The starting design is an antibody Fv modelled against a four helix bundle protein from Bacteroidota, where it sits across two helical stretches and their adjoining loops. Every structure and binding outcome here comes from computation, and none has been measured.

Target sequence: MEKIEFIKQFKNRTKKLSVDIILMYNTLKKTEATKVIGYQIIKSATSTAANYRASCISRSKKEFYSKISITVEEADETVFWLEILRDSELASRKIIDPLLKEAEEIVKVVSKARKNTSFD

Starting design: VH: EVQLVQSGAEVKKPGESLKISCKGSGYTFTDYVIGWVRQMPGKGLEWMGDIYPGFDVKTYSEKFKVQVTISADKSISTAYLQWSSLKASDTAMYYCARTKVGDFNEFVIILDYWGQGTLVTVSS VL: DIVMTQTPLSLSVTPGQPASISCRSSQSLVDSLGNTNLHWYLQKPGQSPQLLIYKVSNRFSGVPDRFSGSGSGTDFTLKISRVEAEDVGVYYCSQSDVDSATFGQGTKVEIK

Co-folded model of the target and the binder:
Amino acid sequence: MEKIEFIKQFKNRTKKLSVDIILMYNTLKKTEATKVIGYQIIKSATSTAANYRASCISRSKKEFYSKISITVEEADETVFWLEILRDSELASRKIIDPLLKEAEEIVKVVSKARKNTSFD
Amino acid sequence: EVQLVQSGAEVKKPGESLKISCKGSGYTFTDYVIGWVRQMPGKGLEWMGDIYPGFDVKTYSEKFKVQVTISADKSISTAYLQWSSLKASDTAMYYCARTKVGDFNEFVIILDYWGQGTLVTVSS
Amino acid sequence: DIVMTQTPLSLSVTPGQPASISCRSSQSLVDSLGNTNLHWYLQKPGQSPQLLIYKVSNRFSGVPDRFSGSGSGTDFTLKISRVEAEDVGVYYCSQSDVDSATFGQGTKVEIK
Repeated sequence: MEKIEFIKQFKNRTKKLSVDIILMYNTLKKTEATKVIGYQIIKSATSTAANYRASCISRSKKEFYSKISITVEEADETVFWLEILRDSELASRKIIDPLLKEAEEIVKVVSKARKNTSFD
Repeated sequence: EVQLVQSGAEVKKPGESLKISCKGSGYTFTDYVIGWVRQMPGKGLEWMGDIYPGFDVKTYSEKFKVQVTISADKSISTAYLQWSSLKASDTAMYYCARTKVGDFNEFVIILDYWGQGTLVTVSS
Repeated sequence: DIVMTQTPLSLSVTPGQPASISCRSSQSLVDSLGNTNLHWYLQKPGQSPQLLIYKVSNRFSGVPDRFSGSGSGTDFTLKISRVEAEDVGVYYCSQSDVDSATFGQGTKVEIK
């Protein structure tokens, strides 16, 4: 797969995860716990997508590394909040486990992109 | 042409183990949840539990969670229902059925296609 | 635990006449998205159950338009506008969420 096509697909992939997480949140009973977690996970998921897009238009390797590092952190936080929902049983594993797998794969991809970034 | 094909009828004695199968075809097996429904002779339908094979997520009705084991082998598109020690009260027809997992904002258990059933008879 | 109660438990209908089956739930079936998760199944004699109607009023693929569902909250109705010989069997209402389902006790429909 060419780099340009991969980037286009991965932008869509991070955006799709954000949308799916918002839709998942809408299925939850609204309690103080689910509202706090919902705020955090929606913020981290959408920040993942936004910062990945920003990394793709960065003007230097240093700027790319900075933006992709934020992307890694926000993606990992999204994994954390999905684990919290699963382990607290506040959300069905039938809904959470597909999202968790996707979030973990996104972390792996952006972590590799950061690792492969060289500075001079 | 969605099909769920179940293993054949079983005649067993109390205390024996049993594993019955449900093979799905005509669709992407890992995109659907496969559920099991019991129908005792002359009685209604009881949802027992299900499996999401793509993630090996198992869910059981409280009534059945210590009585049976649900599993799947996604390499052969097959779900299983298993007893370690059958009782006479396990005599029933057992159906498998599927529910689409797809749109996150609308997923609930809706059993759209059903297997032909497996009659299990447990008698001394 | 949600209890699903069907009435009547048995129904004899003259061919070509309408039939109506009631289903009542012990609590509201409206979920947090505003969907009402009440479904209808038919089990014809000697056959597996088949899905007729999902989410109150949506006919499943291949289901004739003489079948209709209605209701809200806790009270639901399945109507057959003109009963045919092939409609004989046991009708079940069902409620569900993502992790559980329960069925009514069934309504046997037969031809006079």

Numbering runs sequentially along each chain, not by an antibody scheme. Target Lys94 forms salt bridges with heavy Asp50 and light Asp99, and is surrounded by heavy Val33, Tyr52 and Phe107 and light Val98. Heavy Phe55 lies further along that helix, while CDR-H3 reaches target Asp20 and Leu23 and CDR-L1 meets target Asn26 and Thr27. Each variant is compared with the template, meaning the best design so far.

## Heavy I109L

Where does the heavy I109L variant land relative to the template? Far below it in predicted binding. Heavy Ile109, in CDR-H3, only grazes target Lys94, yet with leucine the complex cannot be modelled reliably. So faint a contact does not explain the loss; perhaps isoleucine supports the shape of the loop.

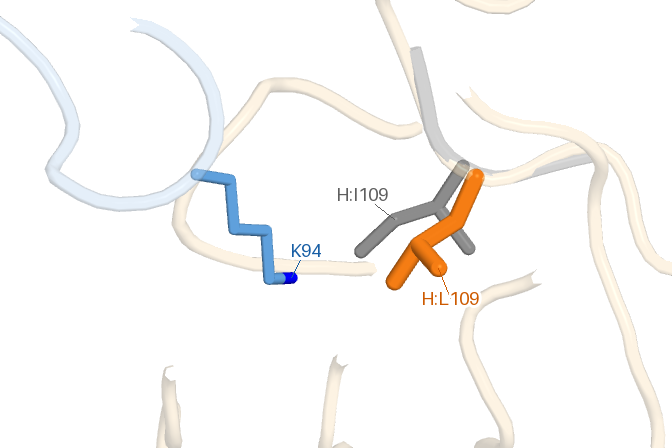
Heavy I109L is overlaid on the template's pose near target Lys94, with the old side chain gray, the new one orange and the target blue. The close-ups each come from a single predicted structure, whose polar contacts are dashed; the text follows the consensus of the predictions, so the two can differ.

## Light V98S

What is the expected affinity change for light V98S? A large decrease. Light Val98, in CDR-L3, nestles against target Ser92, Lys94 and Ile95, and its backbone hydrogen-bonds to the lysine. The variant has no dependable placement. Serine retains the backbone groups, so the likely cost is the loss of valine's nonpolar bulk.

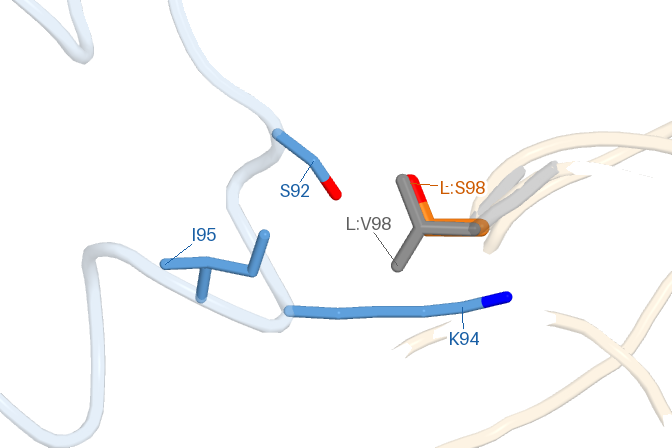
Light V98S is overlaid on the template's pose beside target Ser92, Lys94 and Ile95.

## Heavy F107M

Does heavy F107M leave predicted affinity unchanged? No, it increases. In CDR-H3, heavy Phe107 touches target Lys94, whereas methionine reaches both Lys94 and Ile95. A flexible nonpolar chain probably follows this surface better than a rigid ring. This variant becomes the template.

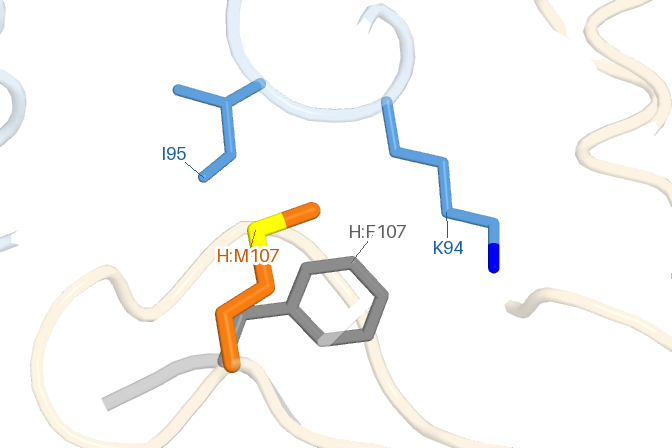
Heavy F107M is shown with target Lys94 and Ile95.

## Heavy D103R

Where is heavy D103R predicted to rank against the template? About on par. Heavy Asp103 has no steady contact with the target, while arginine forms a salt bridge to target Asp20. The attraction may be offset by the cost of shedding water and ordering a long side chain. The template keeps aspartate.

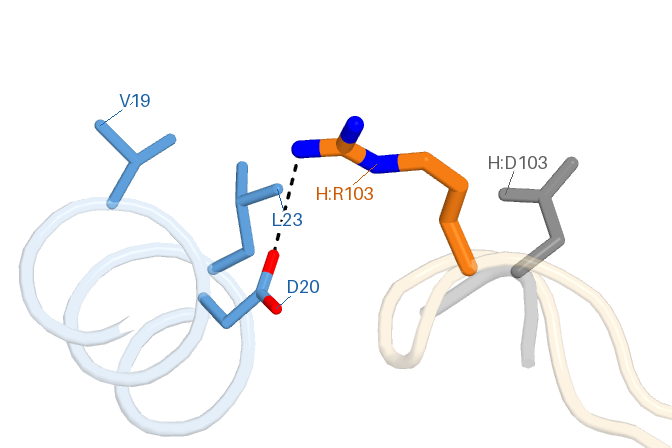
Heavy D103R is shown with target Val19, Asp20 and Leu23.

## Light S32N

What change in affinity is expected from light S32N? An increase. In the current template, light Ser32 of CDR-L1 simply rests against target Thr27. Asparagine hydrogen-bonds to that residue's backbone and touches both Thr27 and Leu28. Its longer reach plausibly suits the end of this helix, where backbone groups tend to lack partners. The mutation is carried forward.

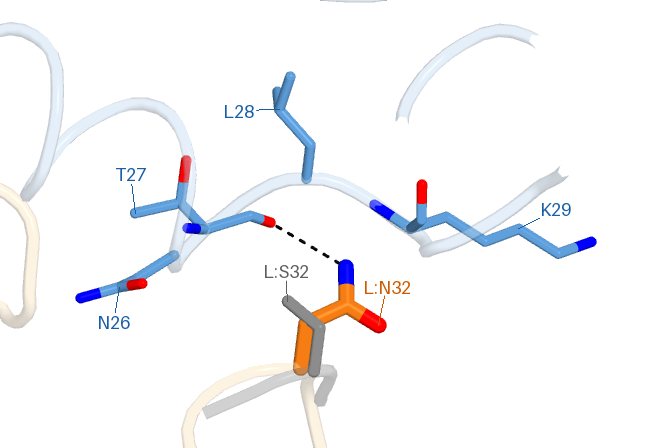
Light S32N is shown with target Asn26, Thr27, Leu28 and Lys29.

## Heavy I109R

Does heavy I109R leave modelled affinity intact? No, it drops sharply. Isoleucine's glancing contact with target Lys94 gives way to a complex with no trustworthy arrangement. Repulsion between arginine and lysine could contribute, but uncharged leucine also fares badly here. A structural need for isoleucine's shape would fit both results.

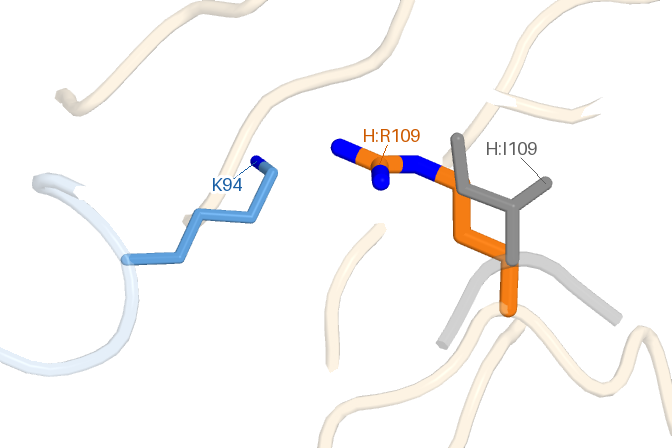
Heavy I109R is shown near target Lys94.

## Heavy F104N

Where does heavy F104N land in the predictions? Far below the template. Heavy Phe104 spans both helical stretches, contacting target Asp20, Leu23, Met24, Ile95 and Leu99. With asparagine, no convincing bound structure emerges. The patch is mostly hydrophobic, and a polar amide is presumably a poor cover for it.

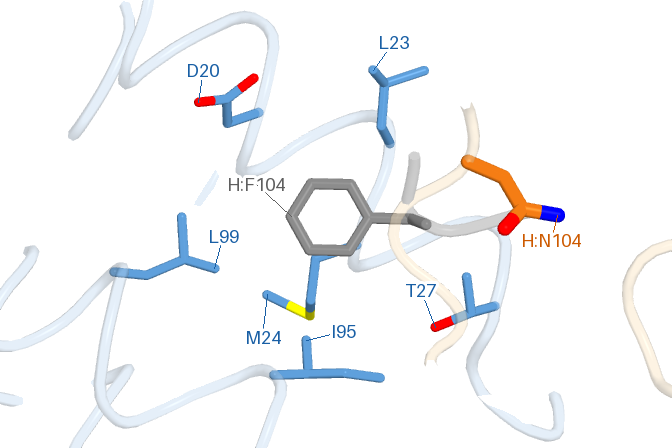
Heavy F104N is overlaid on the template's pose among target Asp20, Leu23, Met24, Thr27, Ile95 and Leu99.

## Heavy F104P

What is the expected affinity change for heavy F104P? An increase. Proline keeps phenylalanine's contacts with target Asp20, Leu23 and Met24 but gives up Ile95 and Leu99. Elsewhere, heavy Val57 now meets target Lys94 and heavy Asn105 meets target Leu23, although heavy Asp103 comes close to the like charge of target Asp20.

Proline may hold CDR-H3 in a favorable shape while still offering the nonpolar surface that asparagine lacks. This variant becomes the template.

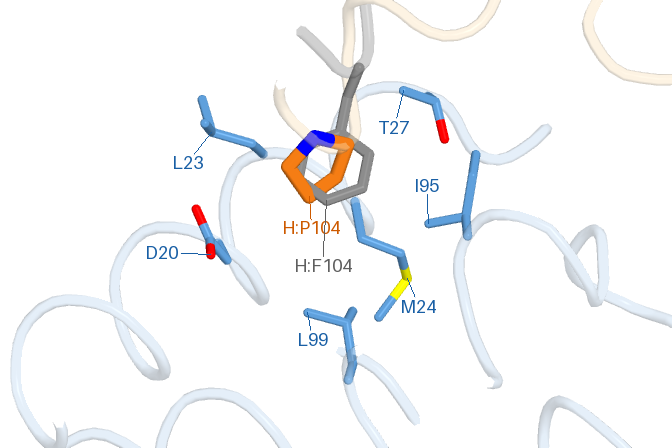
Heavy F104P is shown among target Asp20, Leu23, Met24, Thr27, Ile95 and Leu99.

## Heavy Y52H

Does heavy Y52H preserve predicted affinity? No, it drops. Heavy Tyr52, in CDR-H2, lies against target Lys94 and Pro98, and histidine only brushes them. The smaller, more polar ring seems unable to fill the same space, so tyrosine stays.

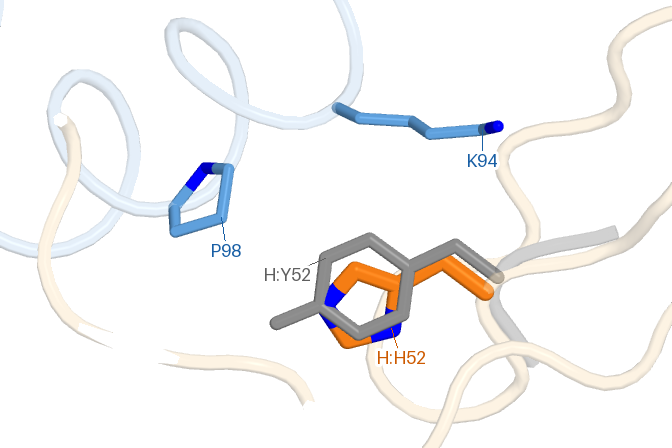
Heavy Y52H is shown with target Lys94 and Pro98.

## Heavy V57W

Where does heavy V57W stand relative to the template? Far below it in computed binding. Heavy Val57, also in CDR-H2, fits against target Arg93, Lys94 and Asp97, whereas the tryptophan variant cannot be placed with confidence. Its double ring is probably too bulky for a position so close to the helix.

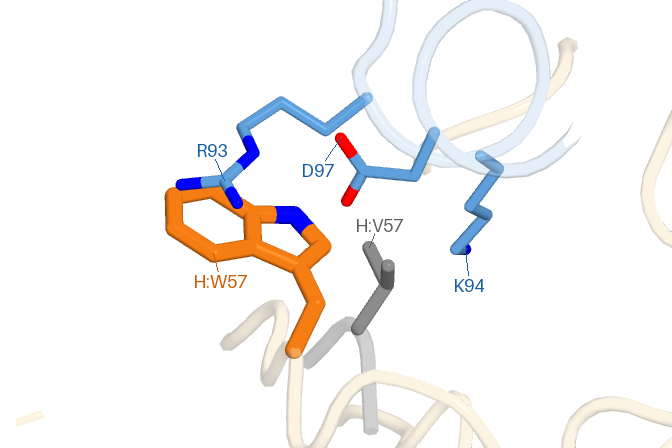
Heavy V57W is shown with target Arg93, Lys94 and Asp97.

## Heavy D103N

What affinity change is expected for heavy D103N? None to speak of. Asparagine keeps aspartate's contact with target Leu23 and removes the negative charge near target Asp20. With negative, neutral and positive residues each performing about alike in their comparisons, charge appears to matter little here. The template is unchanged.

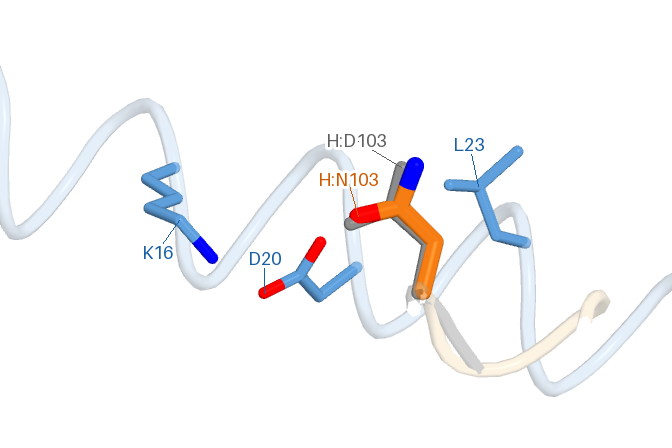
Heavy D103N is shown with target Lys16, Asp20 and Leu23.

## Heavy N105T

Does heavy N105T leave predicted affinity intact? Yes, it stays about the same. Threonine touches target Leu23, as asparagine does. Heavy Pro104 gains a contact with target Ile95, and heavy Asp103 no longer sits close to target Asp20, but these shifts bring no clear benefit. The template keeps asparagine.

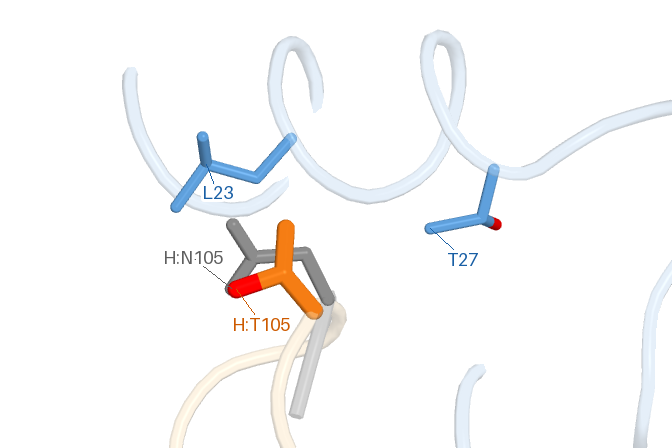
Heavy N105T is shown with target Leu23 and Thr27.

## Light N32Q

Where is light N32Q predicted to land? Level with the template. Light Asn32 here hydrogen-bonds to the backbone of target Thr27 and Leu28. Glutamine loses those bonds but lies along Thr27, Leu28 and Lys29, so broader contact may compensate. Asparagine is retained.

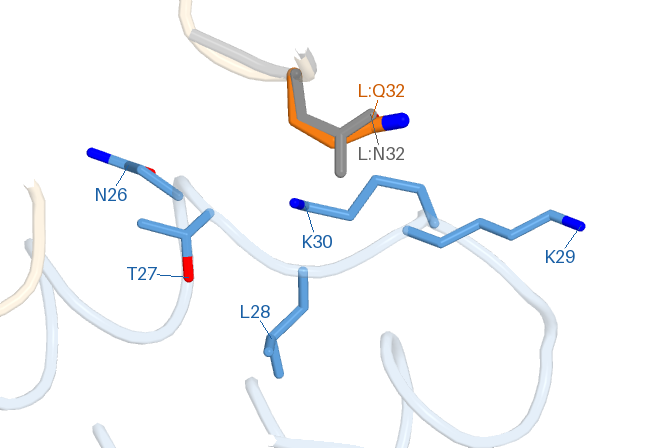
Light N32Q is shown with target Asn26 through Lys30.

## Heavy N105I

What is the expected affinity change for heavy N105I? A decrease. Isoleucine still touches target Leu23, but neighboring heavy Pro104 loses its contacts with target Asp20 and Leu23. The like-charge pairing of heavy Asp103 with target Asp20 also disappears, without rescuing the variant. Since threonine is tolerated, isoleucine's greater nonpolar bulk may be displacing the loop. The mutation is not kept.

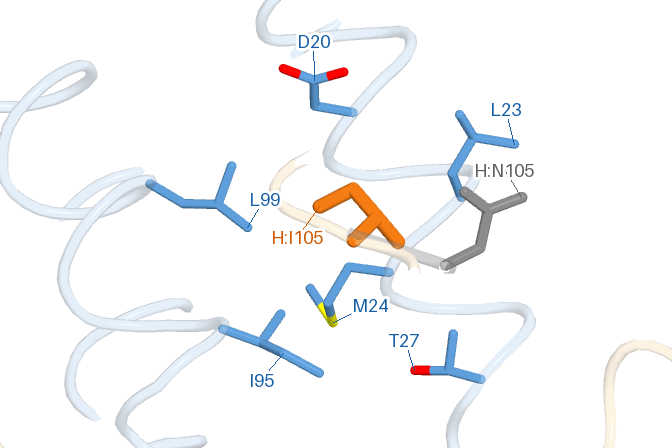
Heavy N105I is shown among target Asp20, Leu23, Met24, Thr27, Ile95 and Leu99.

## What the predictions favor

The best design of the series combines heavy F104P/F107M with light S32N, and ranks far above the start in predicted binding, with a confidently modelled interface.

Final design: VH: EVQLVQSGAEVKKPGESLKISCKGSGYTFTDYVIGWVRQMPGKGLEWMGDIYPGFDVKTYSEKFKVQVTISADKSISTAYLQWSSLKASDTAMYYCARTKVGDPNEMVIILDYWGQGTLVTVSS VL: DIVMTQTPLSLSVTPGQPASISCRSSQSLVDNLGNTNLHWYLQKPGQSPQLLIYKVSNRFSGVPDRFSGSGSGTDFTLKISRVEAEDVGVYYCSQSDVDSATFGQGTKVEIK

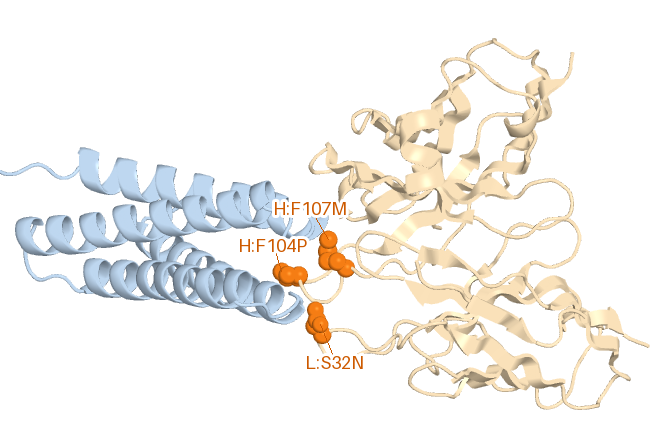
The whole final complex is shown with the target pale blue, the binder pale orange and the side chains that differ from the start as orange spheres.

What does this target want from a binder? The predictions favor enclosing target Lys94, with heavy Asp50 and light Asp99 pairing with its charge. Around it they prefer a full-sized aromatic ring at heavy 52, compact valines at heavy 57 and light 98, and a flexible methionine at heavy 107. On the other helical stretch, they favor proline at heavy 104 against target Leu23 and Met24, and an amide side chain at light 32 beside target Thr27 and Leu28.

Heavy 103 tolerates either charge or none, and heavy 105 accepts asparagine or threonine. The predictions argue against small polar replacements at heavy 104 and light 98, histidine at heavy 52, added bulk at heavy 57 or 105, and exchanging heavy Ile109 for leucine or arginine, however little it touches the target.